The starting design is a nanobody modelled against a DUF2188 domain-containing protein from Erythrobacteraceae.

Target sequence, possibly one domain of the protein: MHQYCLVTRDAGGKQVAEIEFECLSIAGALDKAKTRLRGSKAELYEDGRPVCSMELVAHTGAWLIGSP

Starting design: QVQLQESGGGLVQAGGSLRLSCAASGHTGLPFAMGWFRQAPGKEREFVGAISMAGLKTSYADSVKDRFTISRDNAKNTVYLEMNNLKPEDTAVYYCAAGLRLRDGYTEPSDYDYWGQGTQVTVSS

Structure prediction before any mutation:
Amino acid sequence: MHQYCLVTRDAGGKQVAEIEFECLSIAGALDKAKTRLRGSKAELYEDGRPVCSMELVAHTGAWLIGSP
Amino acid sequence: QVQLQESGGGLVQAGGSLRLSCAASGHTGLPFAMGWFRQAPGKEREFVGAISMAGLKTSYADSVKDRFTISRDNAKNTVYLEMNNLKPEDTAVYYCAAGLRLRDGYTEPSDYDYWGQGTQVTVSS
């Protein structure tokens, strides 16, 4: 079981949400994170370490997942 | 395993200001929460304030609200306690604490996994 934190940001870089949850794996954590994404950028932390970044693709509603 | 090192304590006149620092080190990432507690002679350790990992969530004991400000610099893995308008009743040993687990709140000592050694703050009248 890992401790996850999702930090979301608006287009200007201002942090708009900080959401904490537990999951067994990063795959489960990404599934939970997708329902909580807000703003235009996000970073996912696992046990306090950044593990991936996410960015909203304009006009699509889709999020690109990248390296931290 | 997290090691916490506090600094910035000392003697100050009533109405003065101090800034405490607490650097976290070890083989862990950023703690989910950092907290400050204090203990005056003959009293139990009391909650002062806490800050979440990203810094968006802060909380303070009523006795220090509007006088104390918690911030953190995650690049340095350091948390700060800025204390303004200090009063003699603020005299205590101040402890930094790190919480690594998801909790409903961070106001109790049992919510935290690691503790610093404490730094003395003395406020003279």

Residues are numbered sequentially along each chain, not by an antibody scheme. Every structure and effect described here comes from computation and has no experimental confirmation.

The binder's CDR2 loop sits against a strand of the target and centres on target E18, which hydrogen-bonds to binder S52 and to the backbones of binder M53, A54 and L56. Binder K57 forms a salt bridge with target E20. In CDR1, F32 rests on target Q3, Y4, C5 and E20, while the backbones of H27 and L30 bond to target R49 and G48, respectively. In CDR3, L102 lies against target E20, F21 and E22.

All substitutions are in the binder. Each mutant is built on and compared with the baseline, the best design up to that point.

Problem: Does F32Y/A54P gain or lose predicted affinity for the target?

Solution: It loses a great deal, and the model cannot place it reliably. Tyrosine adds a hydroxyl to the ring that lay on target Q3, Y4, C5 and E20. Proline removes the backbone NH at position 54, which probably supplies alanine's hydrogen bond to target E18. Either substitution could be responsible.

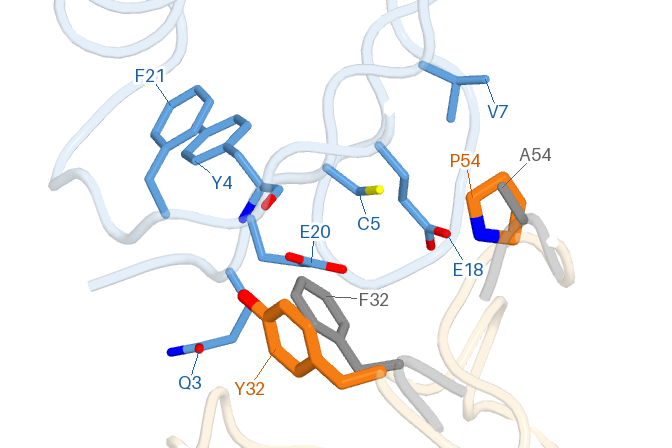
F32Y/A54P is overlaid on the baseline's pose near target Q3, C5, V7, E18 and E20, with old side chains gray, new ones orange and target residues blue. Throughout, dashed lines are the polar contacts of just the one model drawn; only those that persist from model to model count as bonds in the text.

Problem: How does L56Q fare against the baseline in the prediction?

Solution: It fares far worse, with no dependable binding arrangement. Binder L56 lies along target Q15, A17 and E18. Glutamine is of similar size but ends in a polar amide, which suggests that this stretch of the target prefers a nonpolar cover.

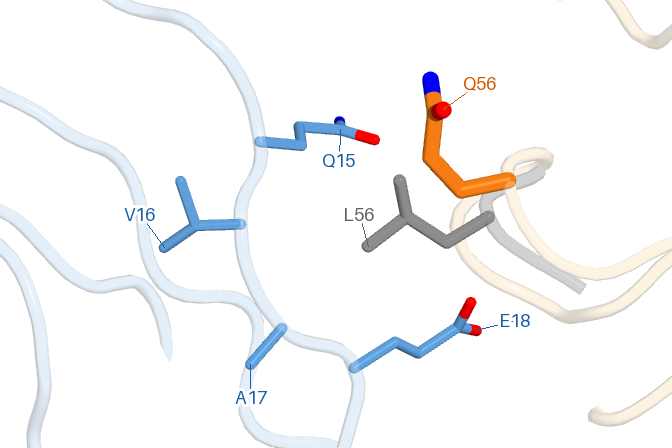
L56Q is overlaid on the baseline's pose beside target Q15, V16, A17 and E18.

Problem: Is the binder with A54G predicted to be weaker or stronger?

Solution: Much weaker, and its position on the target becomes uncertain. The methyl group of binder A54 fits against target V7 and E18. Glycine removes that group and may also loosen a loop whose backbone has to line up with target E18.

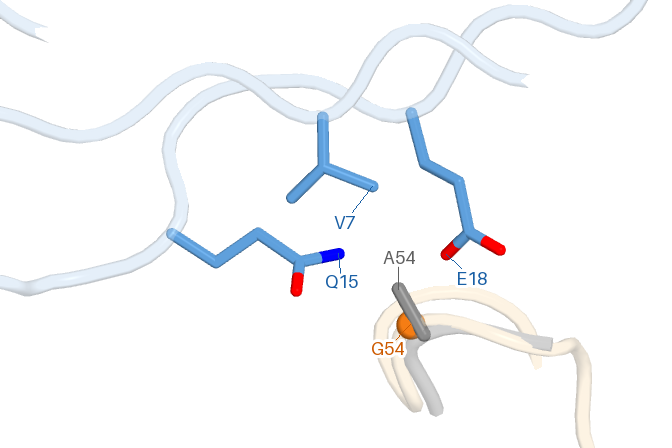
A54G is shown with target V7, Q15 and E18.

Problem: Is A54S expected to gain or lose affinity?

Solution: It is expected to lose heavily, and no reliable pose emerges. Serine keeps a small side chain but brings a hydroxyl next to the nonpolar target V7. Together with the glycine result, this suggests that a plain methyl group suits the spot.

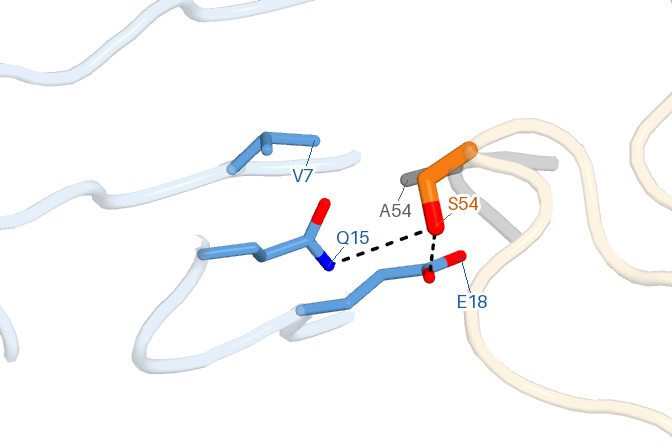
A54S appears beside target V7, Q15 and E18.

Problem: How does S52T/L56I compare with the baseline?

Solution: It is predicted to fare worse, and its placement is unsure. Both new residues branch at the first side-chain carbon. Threonine keeps the hydroxyl that can bond to target E18 but may crowd it, while isoleucine may lie less well along target Q15 and A17. Their effects cannot be separated.

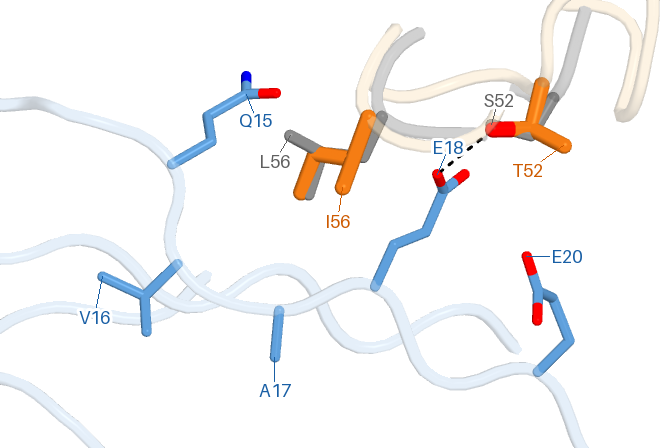
S52T/L56I is shown with target Q15, V16, A17, E18 and E20.

Problem: Weaker or stronger in the model: the binder with L56M?

Solution: Stronger. Methionine keeps leucine's contacts with target Q15, A17 and E18, including the backbone hydrogen bond to E18, and also reaches target V16. A longer, unbranched, nonpolar chain seems to follow this surface more closely. L56M joins the baseline.

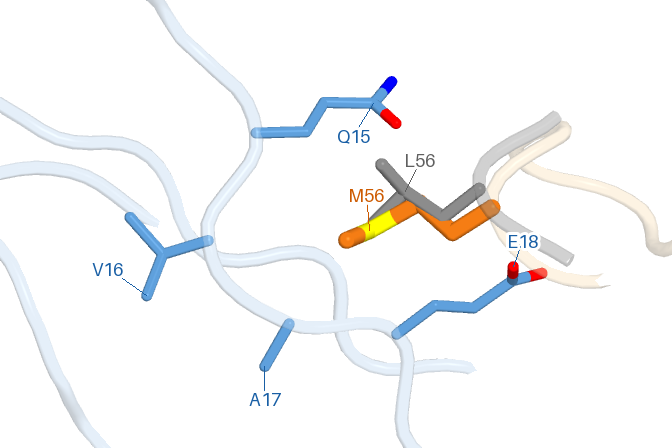
L56M is shown alongside target Q15, V16, A17 and E18.

Problem: Does predicted affinity rise or fall with G55Y?

Solution: It falls steeply, and the model finds no convincing fit. Binder G55 only grazes target E18, so lost contacts explain little. Glycine can adopt backbone angles that strain other residues, and the CDR2 turn may depend on that, or may simply lack room for a ring.

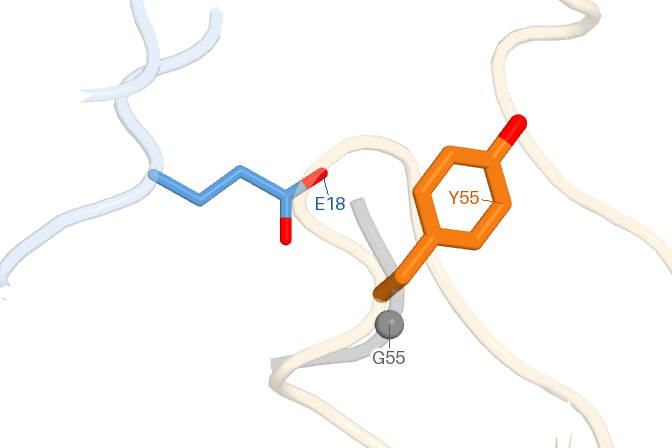
G55Y is overlaid on the baseline's pose near target E18.

Problem: How does K57P fare in the prediction?

Solution: Far worse, with no trustworthy pose. Binder K57 bonds to the backbone of target E18 and pairs its positive charge with target E20. Proline cannot form that salt bridge, and its ring may also distort the neighbouring backbone.

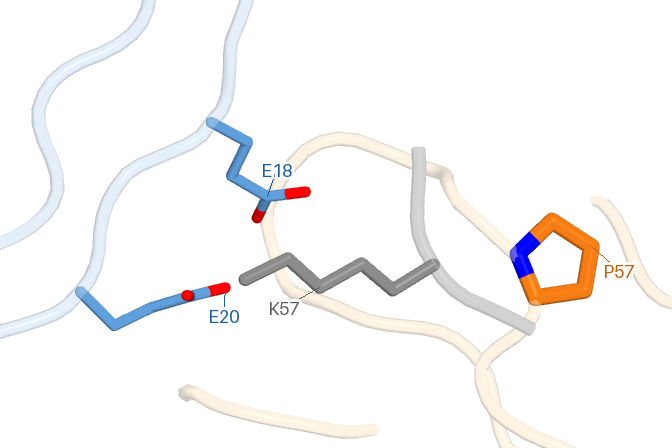
K57P is overlaid on the baseline's pose beside target E18 and E20.

Problem: Should L100P give a weaker or a stronger binder, according to the model?

Solution: A much weaker one, which cannot be positioned with confidence. Binder L100 has only a faint contact with target Q3, so the interface contacts do not account for the loss. Proline may reshape CDR3 and displace binder L102.

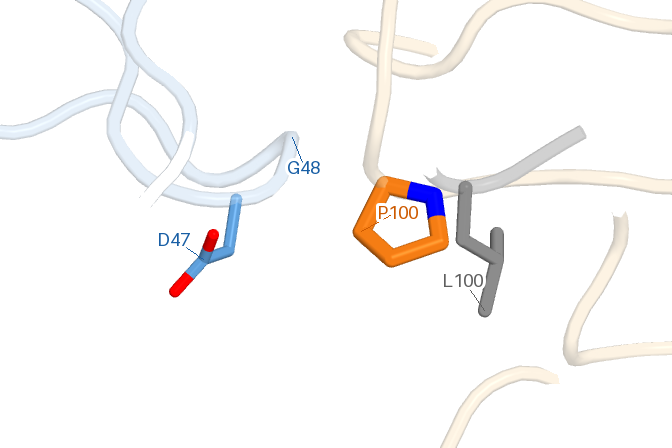
L100P is shown with target D47 and G48.

Problem: Does K57Y gain or lose computed affinity?

Solution: It loses much of it, and the binding arrangement is left unresolved. Tyrosine allows an ordinary backbone but, like proline, offers no positive charge to target E20. The shared result points to the lysine side chain and its salt bridge, although the ring's bulk could add to the loss.

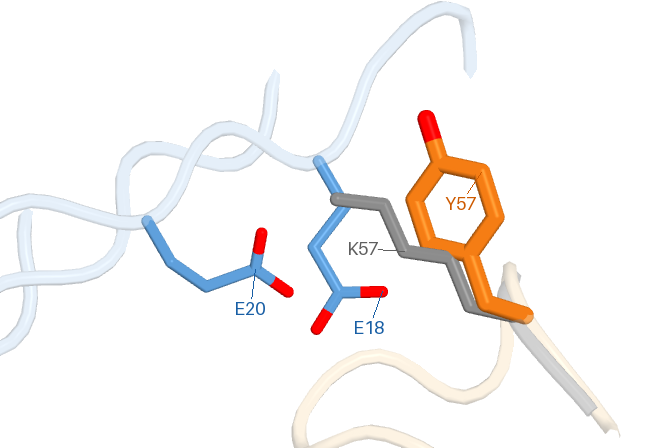
K57Y is overlaid on the baseline's pose next to target E18 and E20.

Problem: How does M56N/K57R measure up to the baseline?

Solution: It is predicted to do far worse, without a reliable pose. Asparagine puts a short polar group where methionine covered target Q15 through E18, echoing L56Q. Arginine keeps a positive charge for target E20 but changes its shape and reach. Since the asparagine could explain the loss alone, arginine's own effect remains open.

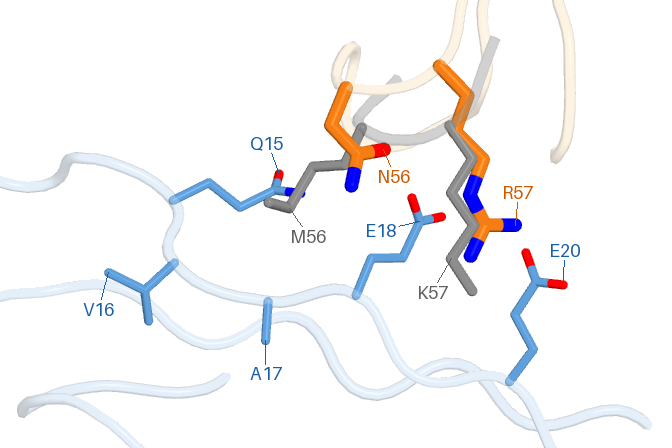
M56N/K57R is shown with target Q15, V16, A17, E18 and E20.

Problem: Is M53L/L102V predicted to bind more weakly or more strongly?

Solution: More strongly. Binder L53 retains methionine's contacts with target C5 and Y45 and its backbone bond to target E18. Binder V102 stays against target E20, F21 and E22, and now nestles against target Q3 as well as bonding to it through the backbone.

Elsewhere, binder F32 reaches target D47 and binder R101 meets target Q3, while binder H27 gives up its bond to target R49. The more compact side chains may let the loops settle differently, but neither can be credited alone. Both enter the baseline.

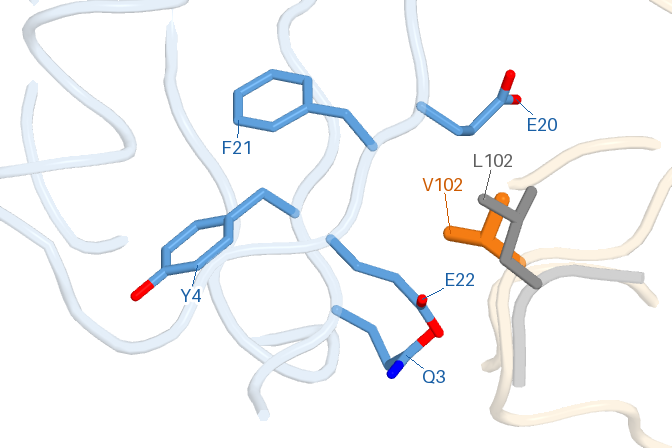
L102V is shown among target Q3, Y4, E20, F21 and E22.

Problem: Does F32L gain or lose affinity in the model?

Solution: It gains predicted affinity. The phenylalanine ring pressed against target Q3, Y4, C5, E20 and D47, whereas leucine merely brushes the first four. Binder V102 also stops packing against target Q3. The contacts do not explain the gain, though a smaller side chain might ease the fit of the surrounding loops. F32L is carried forward.

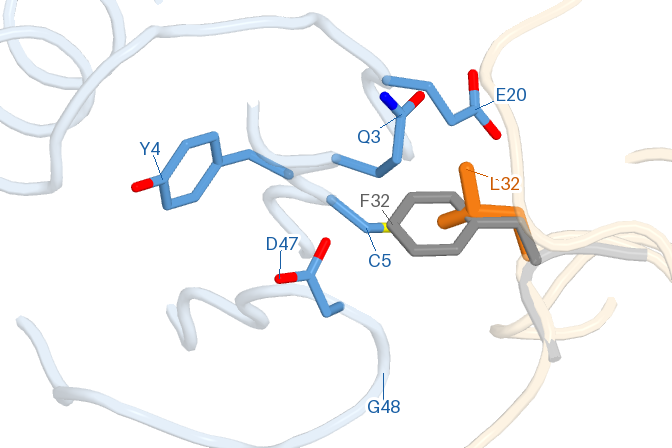
F32L is shown with target Q3, Y4, C5, E20, D47 and G48.

Problem: How is A54Y predicted to fare against the baseline?

Solution: Far worse. Tyrosine keeps the contact with target V7 and the backbone bond to target E18, packs against target Q15 and Y45, and hydrogen-bonds to Y45. However, the backbone bond that A54 makes to target Q15 in this baseline disappears. Binder L53 also loses target Y45, and binder L30 no longer packs against target G48. The large ring appears to win its contacts at its neighbours' expense.

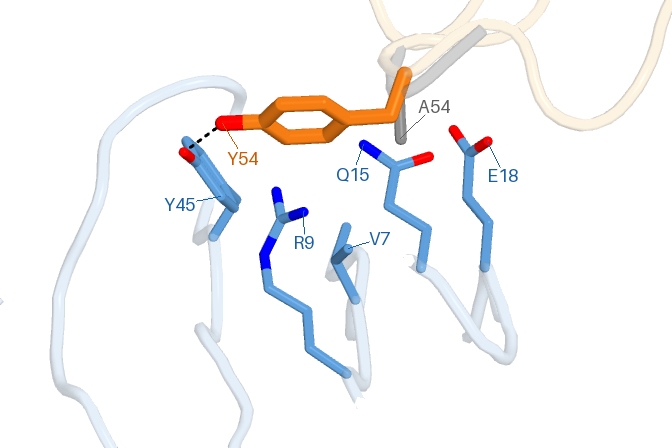
A54Y is shown with target V7, R9, Q15, E18 and Y45.

Problem: Weaker or stronger by prediction: the binder with T28Y?

Solution: Neither. Binder T28 scarcely reaches target R49, while tyrosine lies against target D47 and G48. Binder L30 loses its own packing against G48, so one contact may simply replace another. The baseline keeps T28.

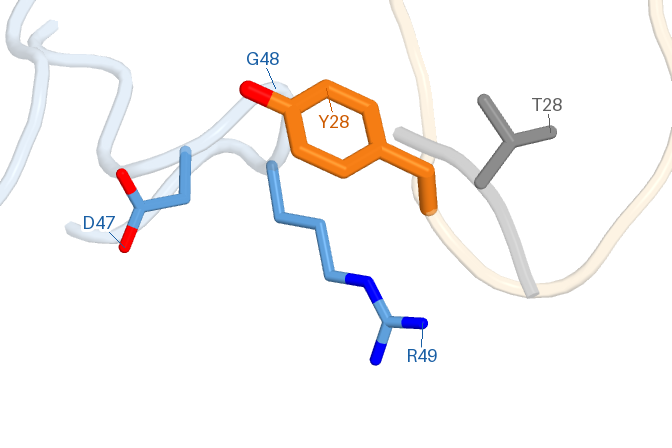
T28Y is shown near target D47, G48 and R49.

Problem: Is G55E expected to gain or lose affinity?

Solution: A large loss is expected, and the model settles on no clear pose. Glutamate brings a negative charge close to target E18, which could be repulsive. Uncharged tyrosine does badly here too, so the simpler inference is that the turn needs glycine's flexibility or small size.

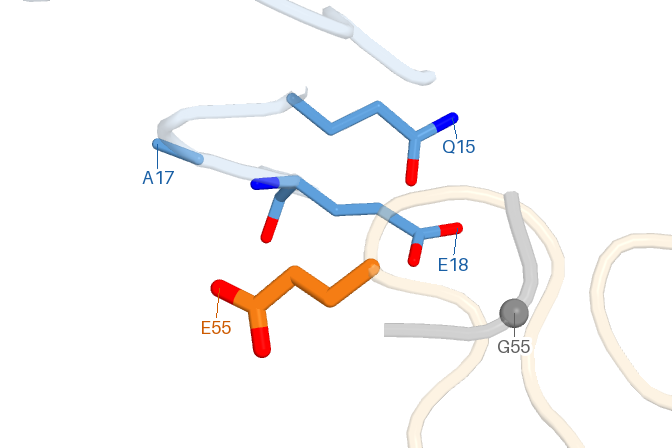
G55E is overlaid on the baseline's pose near target Q15, A17 and E18.

Problem: How does H27F compare with the baseline in the prediction?

Solution: It fares about equally. Binder H27 by now only skims target R49, and phenylalanine makes no consistent contact. Binder T28 gains a hydrogen bond to target R49 and binder L32 closes in on target Q3 and E20, but binder L53 loses target C5. These shifts seem to balance, and the baseline keeps H27.

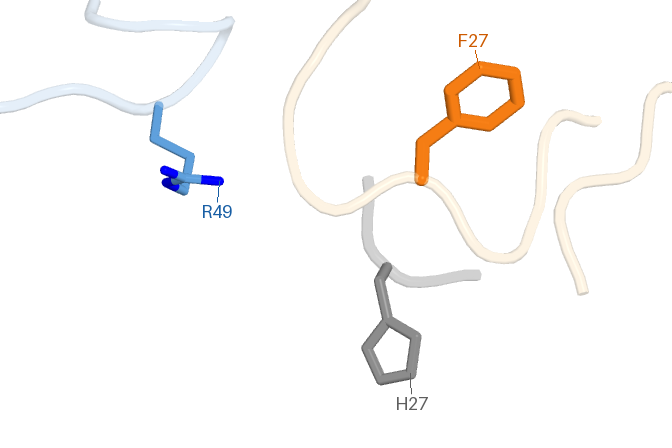
H27F is shown beside target R49.

The best design overall carries F32L/M53L/L56M/L102V. It is predicted to bind far better than the starting design, and its interface is modelled with confidence.

Final design: QVQLQESGGGLVQAGGSLRLSCAASGHTGLPLAMGWFRQAPGKEREFVGAISLAGMKTSYADSVKDRFTISRDNAKNTVYLEMNNLKPEDTAVYYCAAGLRVRDGYTEPSDYDYWGQGTQVTVSS

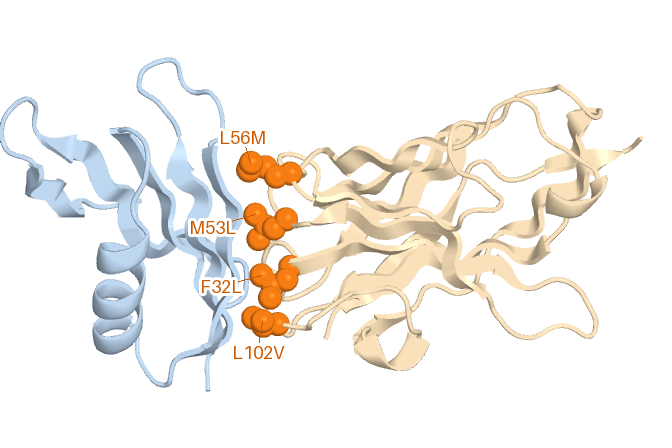
The final complex is shown with the target pale blue, the binder pale orange and the side chains that differ from the start as orange spheres.

For this target, the predictions favor a CDR2 that surrounds target E18 with hydrogen bonds, from binder S52 and the backbones of binder residues 53, 54 and 56. Within that loop they favor a nonpolar side chain at 53 against target C5 and Y45, alanine at 54 against target V7, glycine at 55, methionine at 56 along target Q15 through E18, and lysine at 57 paired with target E20.

Around this core, the favored binder has leucine rather than phenylalanine at 32, and L30 bonded backbone to backbone with target G48. Its R101 meets target Q3, and its V102 covers target E20, F21 and E22, although that valine is tested only together with L53. Aromatic residues at binder positions 27 and 28 bring no clear benefit.

The predictions argue against making binder position 54 smaller, larger or more polar, replacing G55, putting a polar amide at 56, removing the charge at 57, or placing proline at 100. They also give little reason to seek new contacts that displace existing ones.